# A nanobody against a helix-turn-helix protein

The target is a helix-turn-helix domain protein, and the binder is a 115-residue nanobody.

Target sequence: MDKEIFVQNIKIYCALKGVKPTVACRESGVGTSFISDINRGQIPSVAKVQQLAQYLGCTVSDLLGETKAADQPAGSQDMFMELYKSLPPDRQLKAYLELLNLRGKE

Starting nanobody: QVQLVESGGALVQPGGSLRLSCAASGFTSNDYIERWYRQAPGKEREWVAGMLSTLGLTSYEDSVKGRFTISRDDARNTVYLQMNSLKPEDTAVYYCNVEQGRQYWGQGTQVTVSS

Folding the sequences together gives this model.
Amino acid sequence: MDKEIFVQNIKIYCALKGVKPTVACRESGVGTSFISDINRGQIPSVAKVQQLAQYLGCTVSDLLGETKAADQPAGSQDMFMELYKSLPPDRQLKAYLELLNLRGKE
Amino acid sequence: QVQLVESGGALVQPGGSLRLSCAASGFTSNDYIERWYRQAPGKEREWVAGMLSTLGLTSYEDSVKGRFTISRDDARNTVYLQMNSLKPEDTAVYYCNVEQGRQYWGQGTQVTVSS
């Protein structure tokens, strides 16, 4: 598990739901120290990852940054998303927002 | 200047389908977080679905997963919520929400699911 990708995905899906990560951890029941413990090197239990994913409306695979290649059809959008997921999530979001800002200024 | 206008709310029978639309205007770029919320009578507004369409990411509240789909038509600058297998519990005013620096809200569209 890449902890930097995991924490950044938590932040992204919190944004999709419109909640702060601390609120998400409290309301999902995983505990308000969940993220800081992971940053310290603790490996989260599968049960807690599943609780948080359910609260955020996504999957465990979404949070871990893993792709289920056997379950997914091949396609250009899938390849594009895997390319984007190979970057740190904060860099992905910033770069894409900047590109869209430039496109909106046409 | 920024406007979000929802449409498509109706009275439908249980098991039916509806597609809600949220037409967006006045935005200076196409990258924003799109969300749908709903508020049933006497209840707090609740999150239903969220999307960052530019990355193809979506998430859904557990009770609508598999039944509702959020999507976007870039050519029409419109966000959709496809609602299938509707239940009486889905009765609510549905609100479109967009975040780009600050949040913007539509005025809502009424969905009623009644046997």
């Amino acid at each position: 598990m890449d902890k930097e990708i995991f924490v950044q995905n938590i932040k992204i899906y919190c944004a999709l739901k419109g909640v702060k990560p601390t609120v998400a951890c409290r309301e999902s029941g995983v505990g308000t120290s969940f993220i800081s413990d992971i940053n310290r090197g603790q490996i989260p239990s599968v049960a807690k990852v599943q609780q948080l994913a359910q609260y955020l409306g996504c999957t465990v695979s979404d949070l871990l940054g893993e792709t289920k290649a056997a379950d997914q059809p091949a396609g250009s959008q899938d390849m594009f998303m895997e390319l984007y997921k190979s970057l740190p999530p904060d860099r992905q979001l910033k770069a894409y927002l900047e590109l869209l800002n430039l496109r909106g200024k046409e | 200047q920024v406007q979000l206008v929802e449409s498509g709310g109706a009275l439908v029978q249980p098991g039916g389908s509806l597609r809600l639309s949220c037409a967006a205007s006045g935005f200076t770029s196409n990258d924003y977080i799109e969300r749908w919320y709903r508020q049933a009578p006497g209840k707090e507004r609740e999150w239903v679905a969220g999307m960052l369409s530019t990355l193809g990411l979506t998430s859904y509240e557990d009770s609508v997963k598999g039944r509702f789909t959020i999507s976007r038509d870039d050519a029409r600058n419109t966000v959709y919520l496809q609602m299938n297998s509707l239940k009486p519990e889905d009765t609510a005013v549905y609100y479109c929400n967009v975040e780009q620096g600050r949040q913007y809200w539509g005025q809502g569209t009424q969905v009623t699911v009644s046997s």

The site comprises a target helix bearing Y13, A15, L16 and K17, the loop residue G18 just beyond it, and another loop containing G57. Numbering runs sequentially along each chain, without an antibody scheme. All structures and binding changes here are predictions, not measurements.

At the start, binder R35 hydrogen-bonds to the backbone of target A15 and L16 and rests against G18, while binder I33 packs on A15. Binder W47 hydrogen-bonds to the backbone of target L16 and lies against K17. Binder S59 and K65 touch target G57, which shares a backbone-to-backbone hydrogen bond with binder Y60.

Every substitution is in the binder. Each mutant is compared with the parent, the best design up to that point.

## The CDR2 side of the interface

With L57→G, predicted binding is reduced. The leucine only grazes target I12, Y13 and L16, yet the mutant has no reliable docked position. Glycine removes the side chain and loosens the backbone, and either effect could matter.

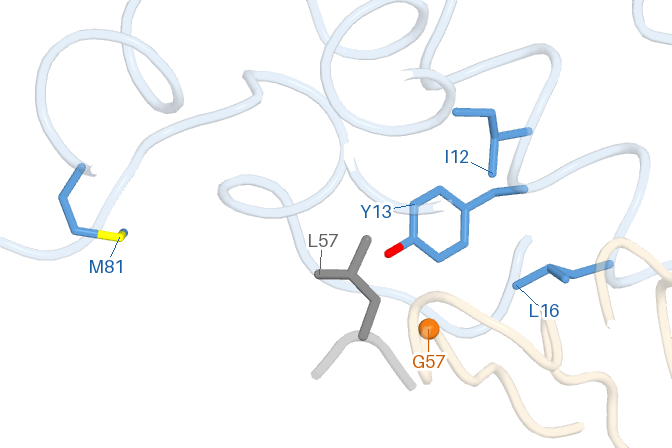
L57→G beside target I12, Y13 and L16, with the old side chain gray, the new one orange and target residues blue, as in all close-ups. Here and below, any dashes link polar atoms that lie close in one sampled model; some don't hold up in repeat predictions, and the text doesn't count them.

Combining I33→V, T58→I and S59→I weakens the modelled interaction. V33 packs on target L16 instead of A15, and I58 gives up threonine's faint contact with Y13 and L16. I59 keeps serine's partners, target Y13 and G57, and adds L16, K17 and C58. However, the nanobody shifts, losing the hydrogen bonds from R35 to target L16 and from Y60 to target G57. The extra packing apparently cannot repay that loss.

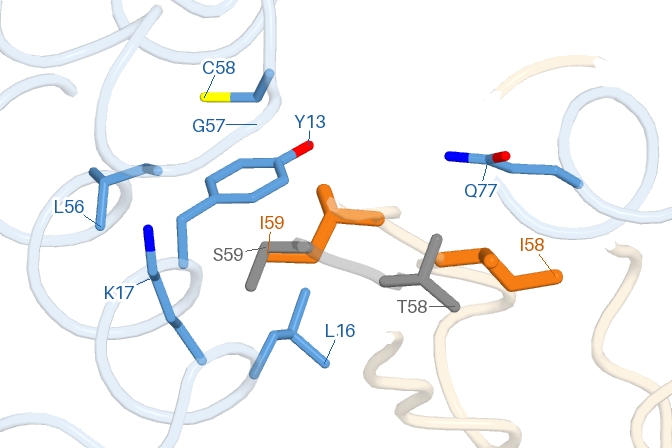
S59→I and T58→I with target Y13, L16, K17, G57 and C58.

T54→F sends computed binding sharply down. This CDR2 threonine has no persistent target contact, so no lost interaction explains why the mutant fails to dock convincingly. A large ring may crowd the target or disturb the loop.

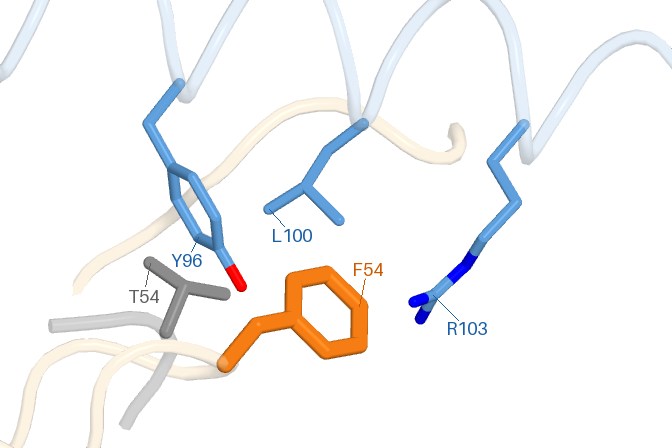
T54→F on the parent's pose, near target Y96, L100 and R103.

## CDR1 and CDR2 around the target helix

The mutant carrying R35→D, L55→M and T58→F underperforms badly in silico, and no dependable complex emerges. L55 has no lasting contact and T58 only light ones, whereas R35 bonds to the target backbone. Arginine suits the exposed carbonyl oxygens at a helix end, which a short, negative aspartate would tend to repel. That makes R35→D a suspect, though it is not tested alone.

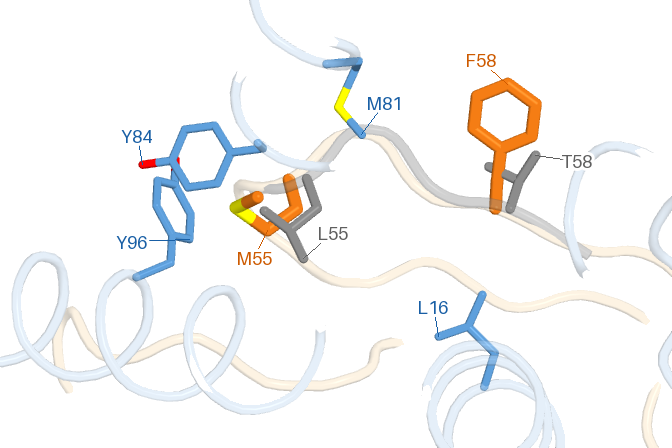
L55→M and T58→F on the parent's pose, with target L16, M81, Y84 and Y96.

Together, T54→W, L55→Y and S59→V are expected to hurt greatly. Large aromatics replace residues that make no regular target contact, and a branched side chain replaces the serine against target Y13 and G57. The binding mode becomes uncertain, perhaps through crowding at either place.

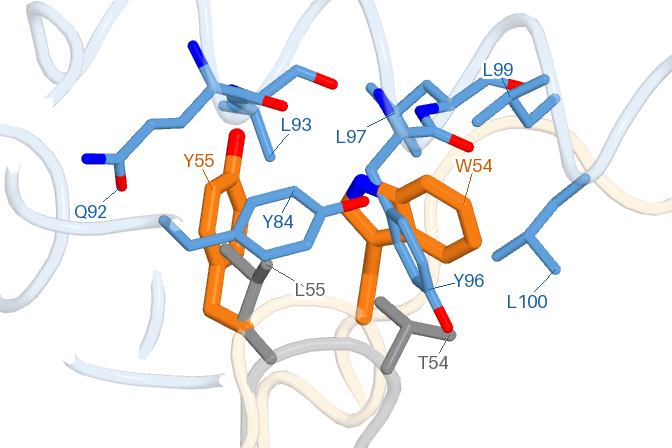
L55→Y and T54→W on the parent's pose, near target Y84, L93, Y96 and L100.

Predicted binding is also greatly reduced by L52→K with L57→W. Both leucines brush target L16, and L57 also skims I12 and Y13. A charge and a bulky ring now face this largely nonpolar patch, and no clear placement is found. Either could be responsible.

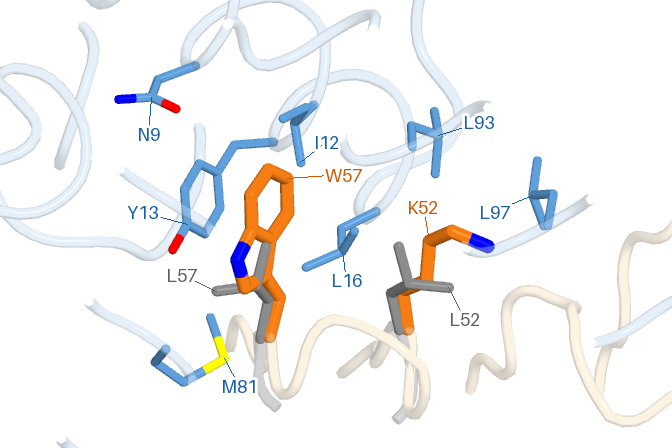
L57→W and L52→K on the parent's pose, with target I12, Y13 and L16.

When N30→E accompanies R35→Y, the modelled interaction gets much weaker. N30 stays clear of the target, so the likelier cause of the unresolved docking is tyrosine, which cannot reproduce arginine's flexible, charged reach toward target A15 and L16.

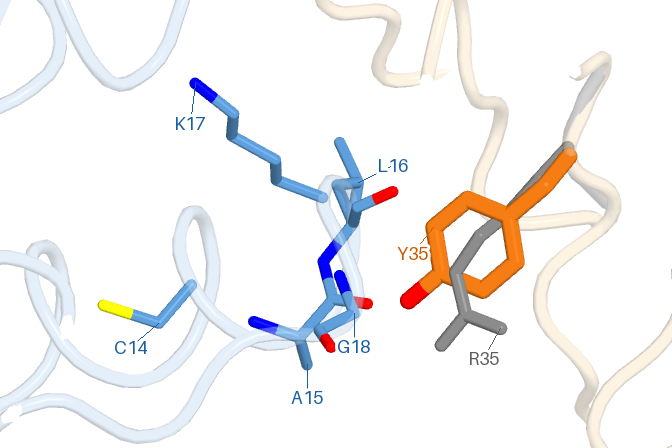
R35→Y on the parent's pose, beside target A15, L16, K17 and G18.

With Y32→R and T54→S, computed binding goes up. Neither position holds a steady target contact before or after, although the nanobody settles differently. The contacts do not explain the gain, and neither substitution can take sole credit. This mutant becomes the parent, in which L57 packs on target Y13.

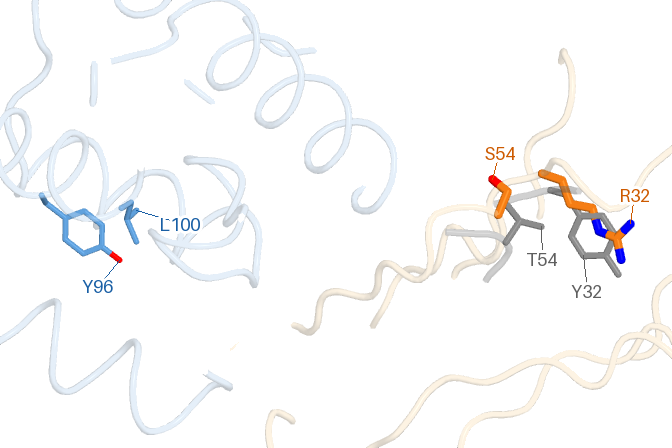
T54→S and Y32→R, with target Y96 and L100.

I33→F, R35→Y and T58→I together lower predicted binding steeply. The mutant has no trustworthy pose. It places rings where I33 packs on target A15 and where R35 bonds to the backbone, so poor fit at the helix end is a plausible cause.

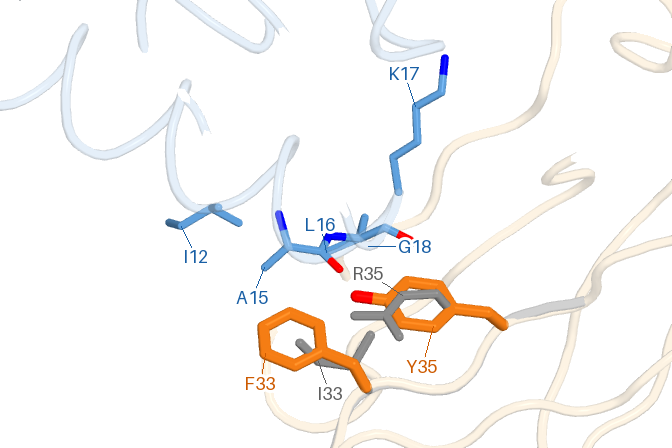
R35→Y and I33→F on the parent's pose, with target A15, L16 and G18.

Computed binding falls far with R35→G, T58→R and S59→A, and the docking is again undefined. Glycine removes the side chain that bonds to target A15 and L16, arginine adds bulk and charge near Y13, and alanine drops the hydroxyl beside G57. Their effects cannot be separated.

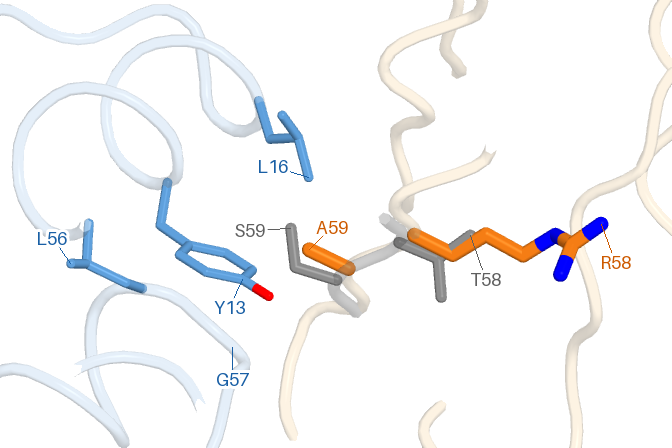
S59→A and T58→R on the parent's pose, near target Y13, L16 and G57.

The set R35→K, L52→I and L57→F strongly underperforms in silico, leaving no credible arrangement. Lysine keeps the charge but lacks arginine's broad hydrogen-bonding group, which may matter at the target backbone. The other substitutions reshape residues facing target I12, Y13 and L16, so they may share the blame.

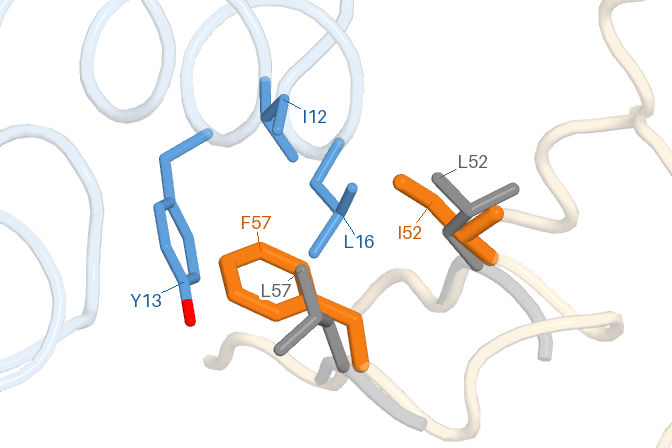
L57→F and L52→I on the parent's pose, with target I12, Y13 and L16.

Pairing I33→L with S59→G makes the modelled interaction far weaker. Leucine branches differently from the isoleucine on target A15, and glycine removes the side chain on Y13 and G57. No stable placement is predicted, suggesting that at least one of these positions is sensitive to shape.

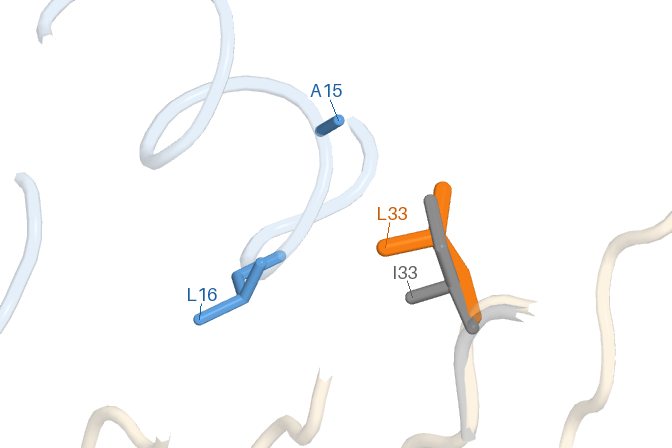
I33→L on the parent's pose, beside target A15 and L16.

## The surface around target Y13

L57→Y improves predicted binding. Where leucine packs only on target Y13, tyrosine covers I12, Y13 and L16 and hydrogen-bonds to N9 as the pose adjusts. A ring with a polar tip seems well matched to a nonpolar patch bordered by an amide. The earlier F57 and W57 lack that hydroxyl, but both come with other substitutions. Y57 is carried forward.

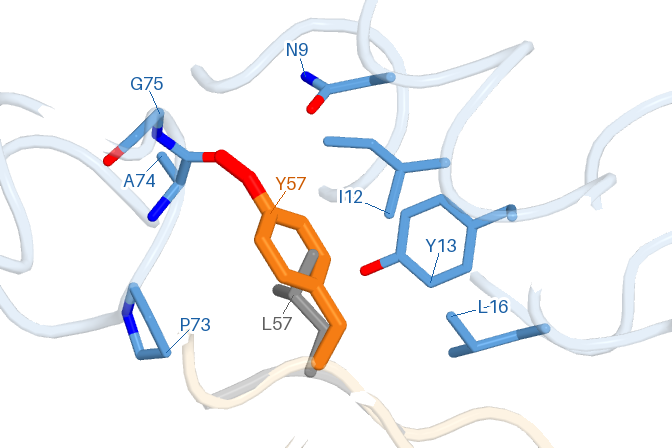
L57→Y with the old binder laid onto the new pose, showing target N9, I12, Y13 and L16.

The mutant with Y57→R, Q100→L and Q103→E outperforms its parent in silico. The pose moves, and R57 keeps only the packing on target Y13, giving up the bond to N9 and the contacts with I12 and L16. CDR3 positions 100 and 103 have no consistent target contact in either design. The contacts therefore leave this gain unexplained, and all three substitutions pass into the new parent.

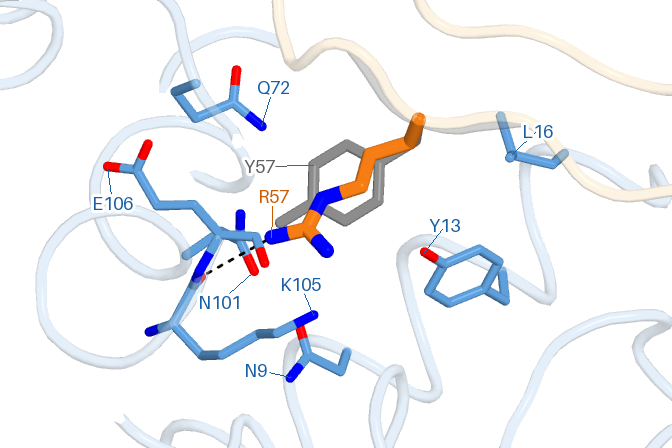
Y57→R with the old binder laid onto the new pose, showing target N9, Y13 and L16.

T28→E with S59→I is expected to hurt substantially. Position 28 remains off the target. I59 again extends serine's contacts to target L16, K17 and C58, and again the nanobody shifts and Y60 loses its backbone bond to target G57. The repetition suggests that isoleucine pries this bond apart.

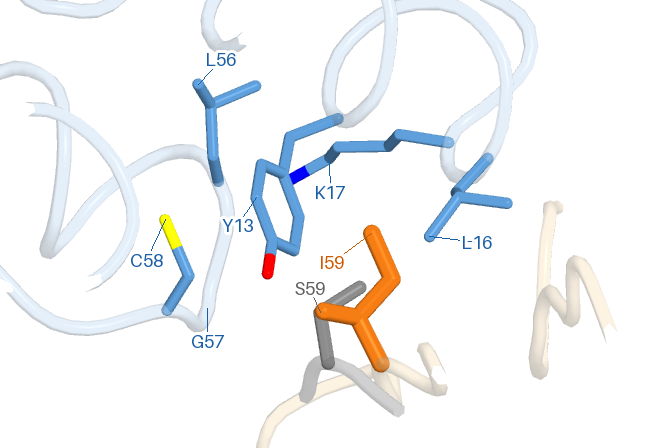
S59→I with target Y13, L16, K17, G57 and C58.

Restoring leucine with R57→L brings computed binding down. Both residues pack on target Y13, and the shifted mutant even gains a hydrogen bond from binder D62 to target Q54. This single substitution shows that arginine is preferred to leucine in this background. An attraction between its charge and the tyrosine ring is possible, but the contacts do not establish it.

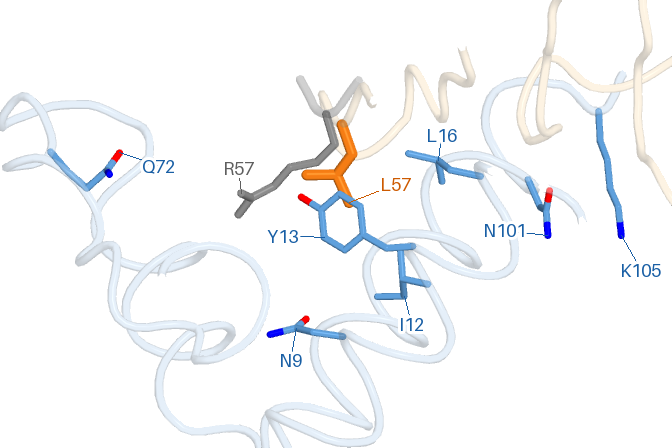
R57→L near target N9, I12, Y13 and L16.

## The whole interface

The best design carries Y32→R, T54→S, L57→R, Q100→L and Q103→E. Its predicted binding is greatly improved over the start, and its modelled interface is moderately confident.

Final nanobody: QVQLVESGGALVQPGGSLRLSCAASGFTSNDRIERWYRQAPGKEREWVAGMLSSLGRTSYEDSVKGRFTISRDDARNTVYLQMNSLKPEDTAVYYCNVELGREYWGQGTQVTVSS

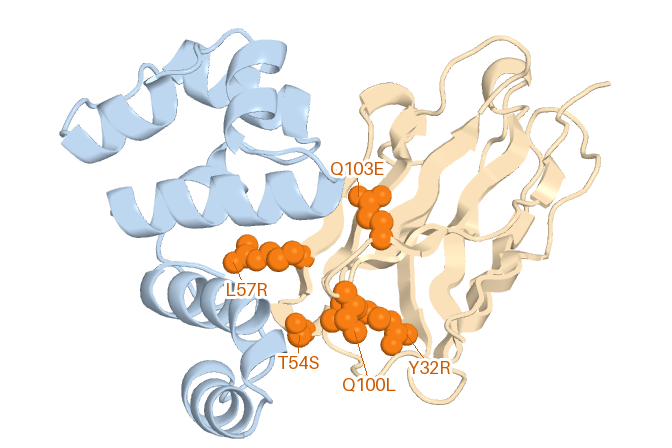
The final complex, with the target pale blue, the binder pale orange and side chains that differ from the start as orange spheres.

The predictions favor keeping the hydrogen bonds to the target's backbone: binder R35 to A15 and L16, W47 to L16, and Y60 to G57. Binder I33 on target A15, W47 on L16 and K17, and K65 on G57 supply the surrounding packing. Every mutant that replaces R35, I33 or S59 does worse in silico, although always with other substitutions present.

Against target Y13, the predictions favor a long side chain with a polar end at binder position 57, arginine or tyrosine, and a small serine at 59. Position 54 fares best when small and polar. They argue against glycine at 57, aromatic bulk at 54, and added packing at 59 that comes at the cost of a backbone hydrogen bond.